# Shaping a Minibinder Against a Fido Domain

## The starting design

We begin with a helical minibinder of 90 residues, set against a Fido domain-containing protein from bacteria.

Here is the target: MKTIHTLTVPDMMWVNAQVCGGQQPWDYATLEEAVFNQYAHGGNHDLAGQAARFLIGFGKLRPFKMGNEATAFVGLVAFLAMNGKGLHLEDADAAAWVENLMAEQAHDGAKAKIEVILEEHGQHGHYGVPDVQGILREALATYPKAVSELKAKGHVAAIA

And here is the starting design: SSFFKVSEEAKKEILSAFREMVKTKEELIKAHAAGDKKETNAALDRAMYWSDKFRDLLVQNGLMEILVRLRKQKNSEEAEKLLIEILKKV

The two are predicted to dock like this:
Amino acid sequence: MKTIHTLTVPDMMWVNAQVCGGQQPWDYATLEEAVFNQYAHGGNHDLAGQAARFLIGFGKLRPFKMGNEATAFVGLVAFLAMNGKGLHLEDADAAAWVENLMAEQAHDGAKAKIEVILEEHGQHGHYGVPDVQGILREALATYPKAVSELKAKGHVAAIA
Amino acid sequence: SSFFKVSEEAKKEILSAFREMVKTKEELIKAHAAGDKKETNAALDRAMYWSDKFRDLLVQNGLMEILVRLRKQKNSEEAEKLLIEILKKV
Repeated sequence: MKTIHTLTVPDMMWVNAQVCGGQQPWDYATLEEAVFNQYAHGGNHDLAGQAARFLIGFGKLRPFKMGNEATAFVGLVAFLAMNGKGLHLEDADAAAWVENLMAEQAHDGAKAKIEVILEEHGQHGHYGVPDVQGILREALATYPKAVSELKAKGHVAAIA
Repeated sequence: SSFFKVSEEAKKEILSAFREMVKTKEELIKAHAAGDKKETNAALDRAMYWSDKFRDLLVQNGLMEILVRLRKQKNSEEAEKLLIEILKKV
């Protein structure tokens, strides 16, 4: 079984700051839980399933005051890229796709939507270690319109 | 995975990175709570560096699976104790 590479809490805080143009209030315990949704628990070692859990969980938990949807999407793209996968998804279509996927009530529905556009992607990194900073910057550079739209439409969480 | 013996030097690096990760996380949380935006940004850079370093060291030594176990500990002190015990056995 191959190791699934994951993003860290600081990685996601950095992404949120980029998306929002500055640091947002967060609930640290909620953010740890949202980031932890990348991990398989029990017998679930399925990249698309882990990605779905991460995206849906992030949307439910809303650990940041602002930008949760855009932050989660950049995280999703980066998580997949760290594991050699990409999305067959244009910037112009991505915001609508994310909104549709986050409207899923069931994990399996979200997983299926990821699977149908999943594709092979070139690896970033040295000696089996992904270049997380480069991957995050590339994700932001690939989806600037989607990020802007998701931020503009995003719900503000009740954080101090 | 089970194909690597973890060198004593690697064990020291892993534990050191864990301790720095915990320290920088605490600094980040404190700066954010104080509303100090300049220090929050600086602390985030340090926290990213050490969190990435710790993860990279775990990957390089086939130990990524321990993250779930460490996350389940009630605090960083108990997580460190568990890490030390794991490193004794690899």

The binder's first helix lies against the target's Trp26 and Tyr28. Its second crosses target Pro10, Met13 and Trp14 and continues toward His5, while its third reaches target Phe36 and Tyr39. Every structure and every change in binding here is computed, and none has been confirmed by measurement.

Each round mutates the best design so far, which I'll call the working design.

## Round 1: His32Val/Leu44Ile/Ser51Tyr/Leu67Ile

Should we adopt these mutations, the target is predicted to be held far more weakly. Val32 gives up the histidine's contact with target Pro25 and its hydrogen bond to the target's Gln24 backbone, and Ile44 no longer reaches target Pro10. Tyr51 gains a hydrogen bond to target Tyr28, while Ile67 stays on target Tyr39. We can't single out a culprit, and we keep the starting design.

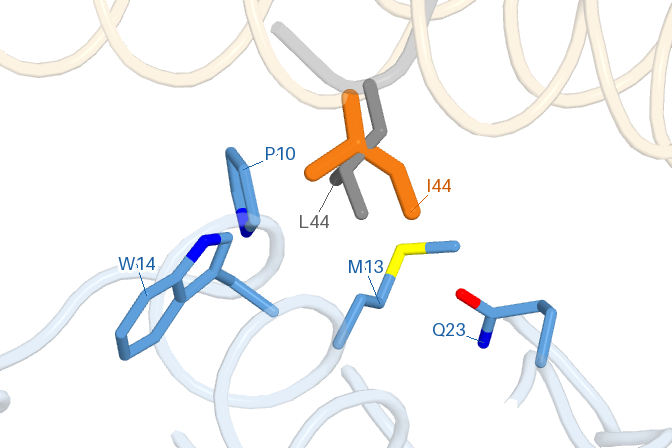
Leu44Ile beside target Pro10, Met13 and Trp14, with the old side chain gray, the new one orange and target residues blue. Dashes in these pictures mark polar contacts in a single prediction; the text counts only contacts that most of the models share.

## Round 2: Met48Tyr

The Met48Tyr variant is predicted to be a far worse binder than the working design. The flexible methionine fits against target Pro10 and Trp14, where a rigid ring may lack room. That is an inference, since the variant has no reliable pose.

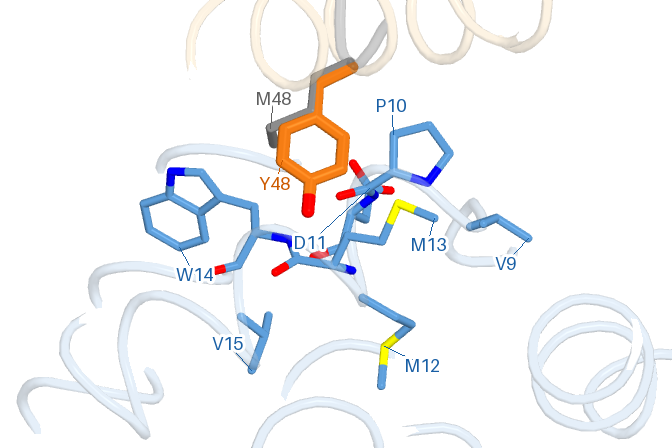
Met48Tyr, laid onto the earlier design's pose, near target Pro10 and Trp14.

## Round 3: Asn41Tyr

With Asn41Tyr, the binder likely ranks far below the working design. The small amide hydrogen-bonds to target Gln23, and tyrosine may be too bulky to replace it. Again, the complex can't be modelled with confidence.

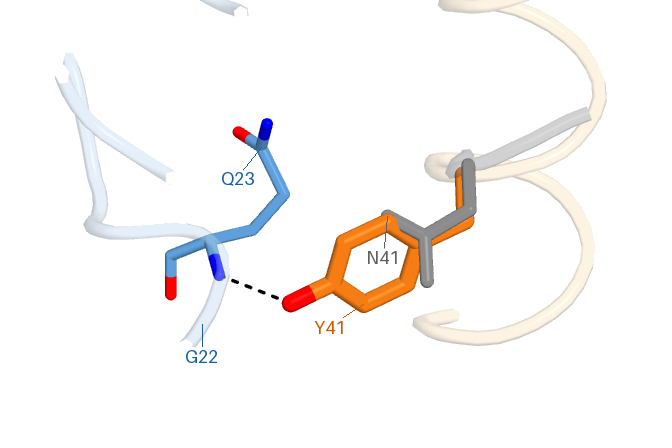
Asn41Tyr near target Gly22 and Gln23.

## Round 4: Leu44Pro

Under Leu44Pro, we expect a far weaker interface. Leucine covers the target's hydrophobic Pro10, Met13 and Trp14. Proline probably sacrifices that packing and disturbs the second helix, and no dependable pose emerges.

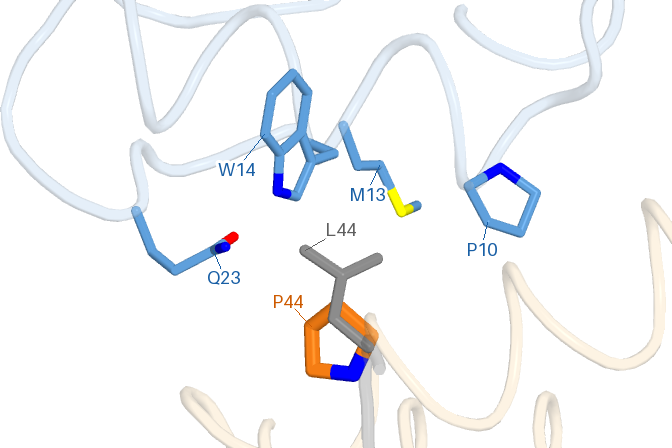
Leu44Pro, laid onto the earlier design's pose, near target Pro10, Met13 and Trp14.

## Round 5: Arg71His

Introduced into this binder, Arg71His improves predicted binding. Arginine rests on target Phe36, while histidine touches both Phe36 and Glu32. A compact ring may settle better there than a long, flexible chain. We carry His71 forward.

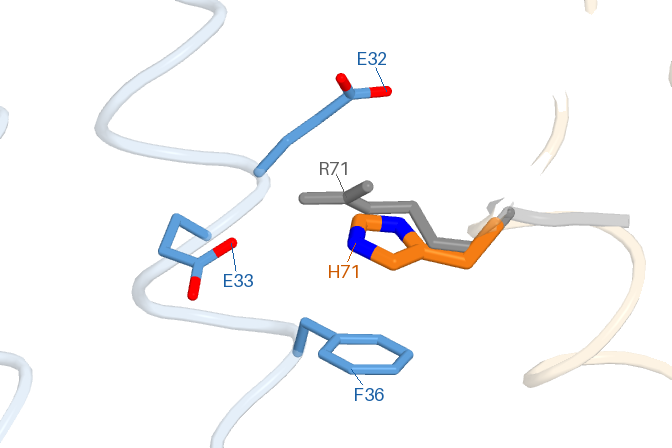
Arg71His beside target Glu32, Glu33 and Phe36.

## Round 6: Leu28Trp/His32Ile/Met48Ser/Arg55Tyr

If we take these mutations, the predicted grip on the target becomes far weaker. They replace binder residues that cover target Met13, Trp26 and Trp14, along with the arginine that forms a salt bridge to target Asp11. With no trustworthy pose, we can't apportion blame. We leave them behind.

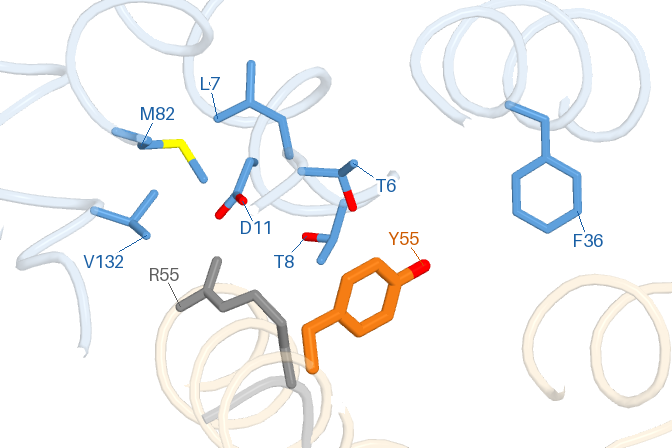
Arg55Tyr near target Thr6, Asp11 and Val132.

## Round 7: Val59Phe

Val59Phe gives a better predicted binder than the working design. Valine touches only target His5, but the phenyl ring spans target Thr3, His5 and Gly128, plausibly covering surface that valine is too short to reach. Phe59 joins the working design.

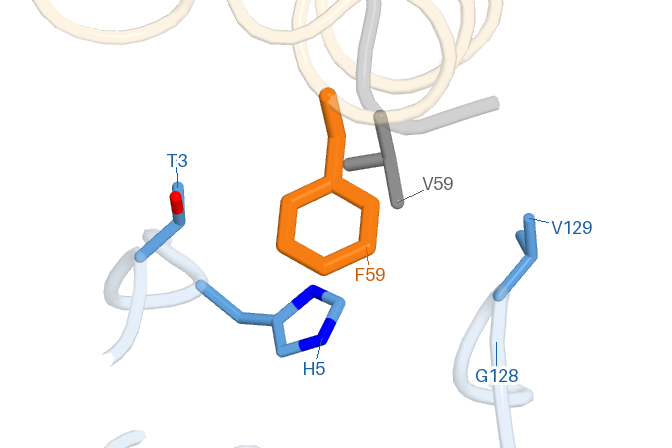
Val59Phe among target Thr3, His5 and Gly128.

## Round 8: Glu26Asp

With Glu26Asp, the binder likely ranks alongside the working design. Neither acid makes lasting contact with the target, and the charge is unchanged. We keep the glutamate.

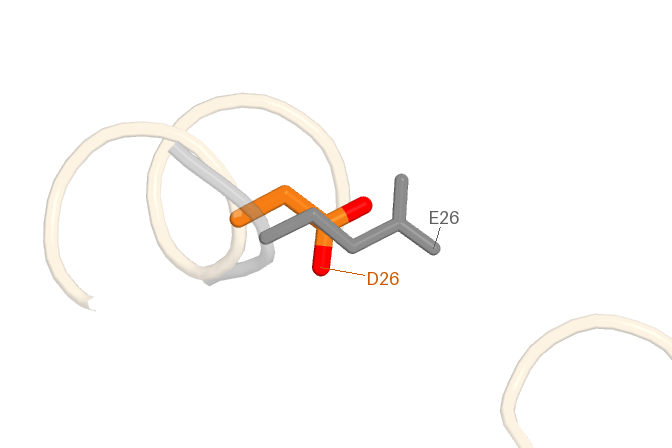
Glu26Asp, with no target residue close enough to be drawn.

## Round 9: Tyr49Phe/Phe59Tyr/Val68Ile/Lys72Pro

Under these mutations, the modelled interface is about as strong as before. Tyr59 keeps target Thr3 and His5, and trades the Gly128 contact for a hydrogen bond to His5. Ile68, like valine, meets target Phe36 and Tyr39, while binder positions 49 and 72 stay off the interface. The set seems tolerated, but we don't adopt it.

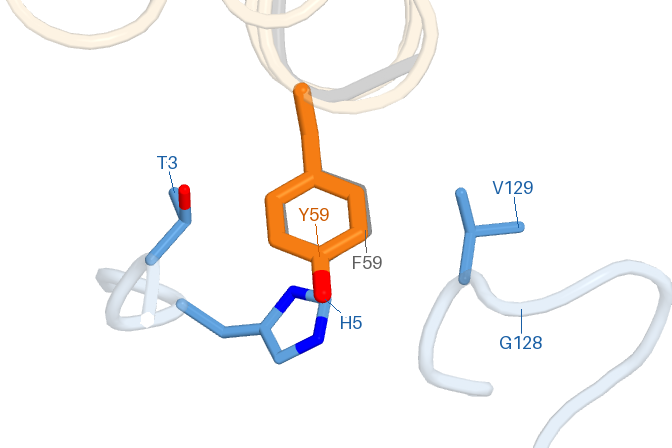
Phe59Tyr beside target Thr3, His5 and Gly128.

## Round 10: Leu28Ser

Introducing Leu28Ser severely impairs predicted binding. Leucine nestles against target Met13 and Trp26, and a small polar serine probably leaves that greasy patch uncovered. The variant's placement is too uncertain to inspect.

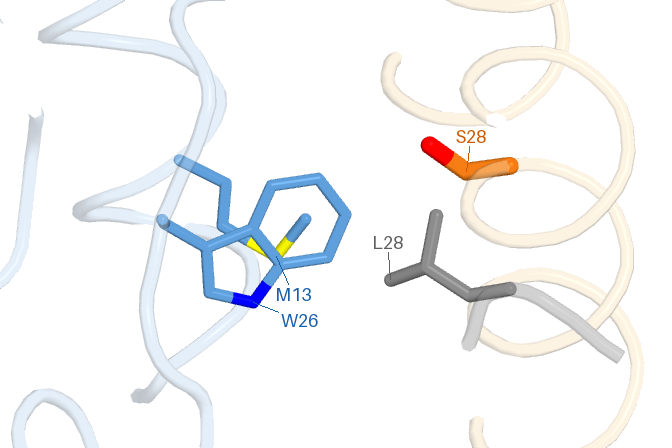
Leu28Ser near target Met13 and Trp26.

## Round 11: Ile29Thr/Ala47Pro/Gln60Val/His71Lys

Should these go in, we expect the target to be held far more weakly. Ile29 normally lies on target Trp26 and Tyr28, Ala47 on Pro10, Gln60 on Val129, and His71 on Glu32 and Phe36. A proline in mid-helix is a natural suspect, but the variant has no credible pose and nothing isolates that mutation.

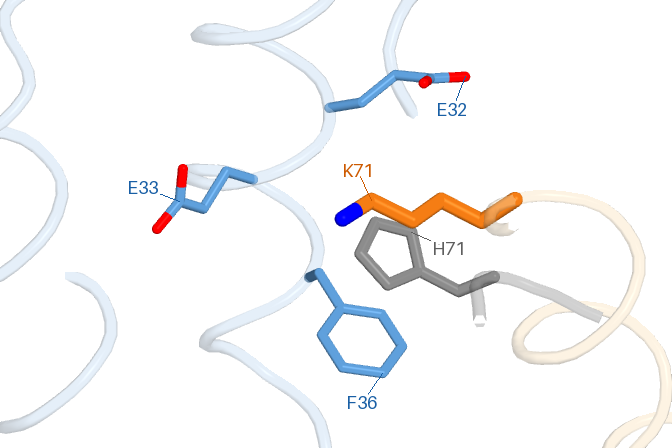
His71Lys near target Glu32, Glu33 and Phe36.

## Round 12: Phe59Asn

The Phe59Asn variant comes out as a far worse predicted binder. Asparagine hydrogen-bonds to target Thr3 but loses the ring's packing, and binder Ile29 and Asp56 slip off target Trp26 and Val129, respectively. A polar bond seems a poor substitute for covered surface here, so Phe59 stays.

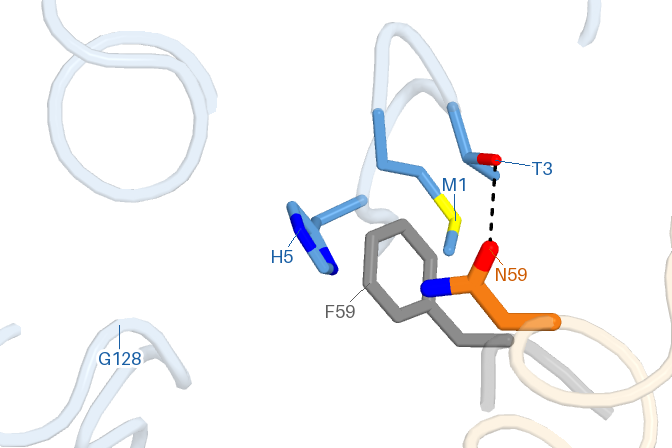
Phe59Asn near target Thr3, His5 and Gly128.

## Round 13: Met21Lys/Asp52Arg/Val68Ile/Lys89Arg

With this set, the binder likely ranks above the working design. Look at binder position 52, where aspartate sits close to the like charge of target Asp11. Arginine turns that into a salt bridge, leans on target Val132 and hydrogen-bonds to target Gln133. Ile68 keeps valine's partners, and Lys21 and Arg89 have no stable target contact. The charge reversal is the most plausible explanation, though it is never tested alone. All four go forward.

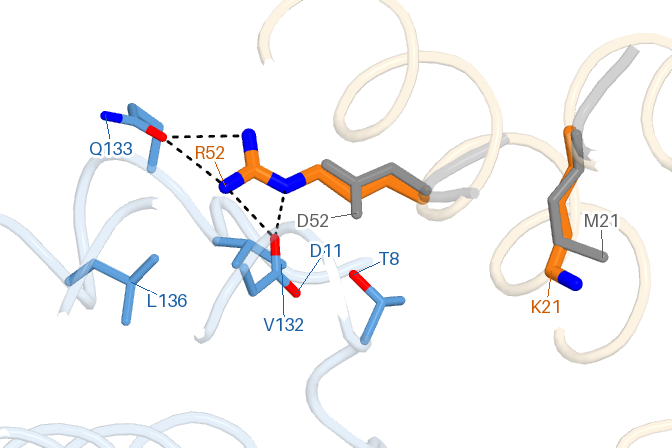
Asp52Arg and Met21Lys, shown with target Asp11, Val132 and Gln133.

## Round 14: Leu28Val

Under Leu28Val, the predicted interface is neither clearly stronger nor weaker. Leucine now touches only target Met13. Valine also reaches target Trp26, but binder Ile29 loses that same contact. Taken with the serine result, this suggests that a smaller side chain will do if it stays hydrophobic. We keep leucine.

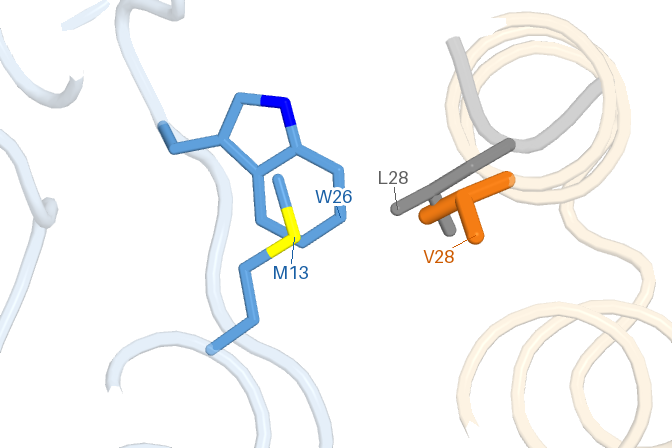
Leu28Val beside target Met13 and Trp26.

## Round 15: Arg52Asp/Phe59Val/Ile68Val/His71Arg

Putting these starting residues back impairs predicted binding. Asp52 again faces the negative charge of target Asp11, and Val59 holds only target Thr3. Val68 loses target Phe36, and Arg71 loses target Glu32. That fits the earlier gains without separating their contributions, and the working design stands.

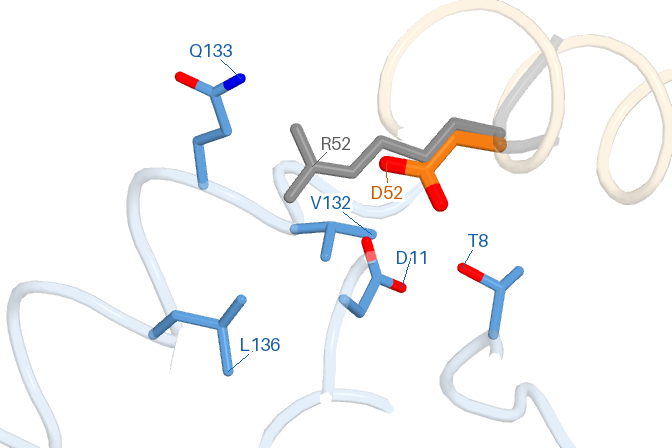
Arg52Asp near target Asp11, Val132 and Gln133.

## Round 16: Lys38Glu/Phe59His/Lys81Arg/Arg89Lys

If these are adopted, the target is predicted to be held more weakly. Only position 59 is in steady contact with the target. Histidine keeps target Thr3 and His5 but misses His126, which Phe59 now touches. Binder Leu67 and Ile68 also lose target Tyr39 and Phe36, respectively. The smaller, more polar ring may be responsible, though the other mutations could contribute. We pass on this set.

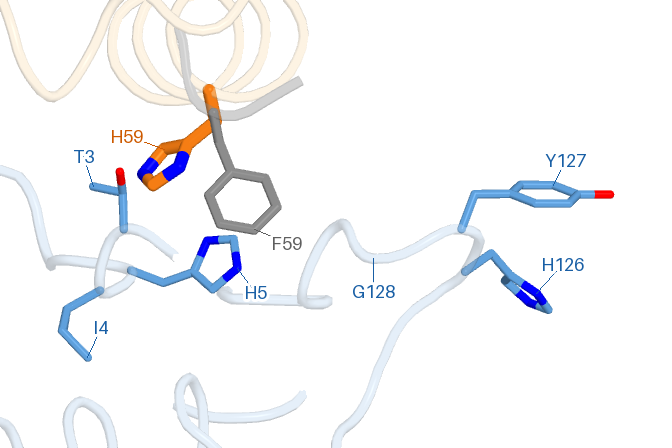
Phe59His near target Thr3, His5 and His126.

## Round 17: Lys25Val/Leu44Tyr/Arg55Met/Phe59Trp

This variant is computed to be a worse binder than the working design. Val25 still meets target Tyr28, but Tyr44 loses target Pro10. Met55 only grazes the target, giving up arginine's hydrogen bond to the Thr6 backbone. Trp59 gains a bond to the target's Thr3 backbone and loses His126. The losses appear to outweigh the gains, and we keep the working design.

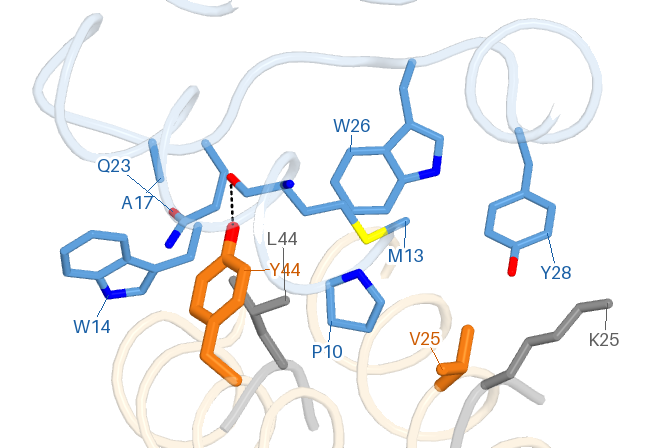
Leu44Tyr and Lys25Val, shown with target Pro10, Met13, Trp14 and Tyr28.

## The resulting design

Our best design overall comes from round 13 and carries Met21Lys/Asp52Arg/Val59Phe/Val68Ile/Arg71His/Lys89Arg. Its interface is confidently modelled, and its predicted binding is far better than the starting design's.

Here is its sequence: SSFFKVSEEAKKEILSAFREKVKTKEELIKAHAAGDKKETNAALDRAMYWSRKFRDLLFQNGLMEILIRLHKQKNSEEAEKLLIEILKRV

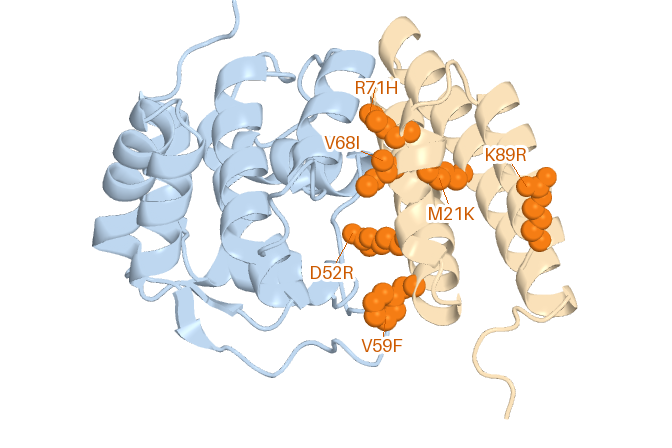
The whole final complex, with the target pale blue, the binder pale orange and the side chains that differ from the start as orange spheres.

## What this target wants

The predictions favor a hydrophobic centre, with binder Leu44 and Met48 over the target's Pro10 and Trp14, and leucine or valine at binder position 28 against target Met13. Nearby, the best design retains Ile29 and His32 on the target's loop around Trp26.

Opposite target Asp11, the predictions favor arginine at binder position 52, with Arg55 bonding to the target's Thr6 backbone, though the evidence for both comes from combined mutations. At binder position 59, they favor phenylalanine against target Thr3 and His5, with tyrosine apparently tolerated. On the third helix, they favor histidine at position 71, beside aliphatic residues at 67 and 68, facing target Glu32, Phe36 and Tyr39.

They argue against proline at the heart of the second helix, tyrosine at binder position 41 or 48, and an acid facing target Asp11. They also argue against small polar residues at binder positions 28 and 59, where this target appears to want its surface covered.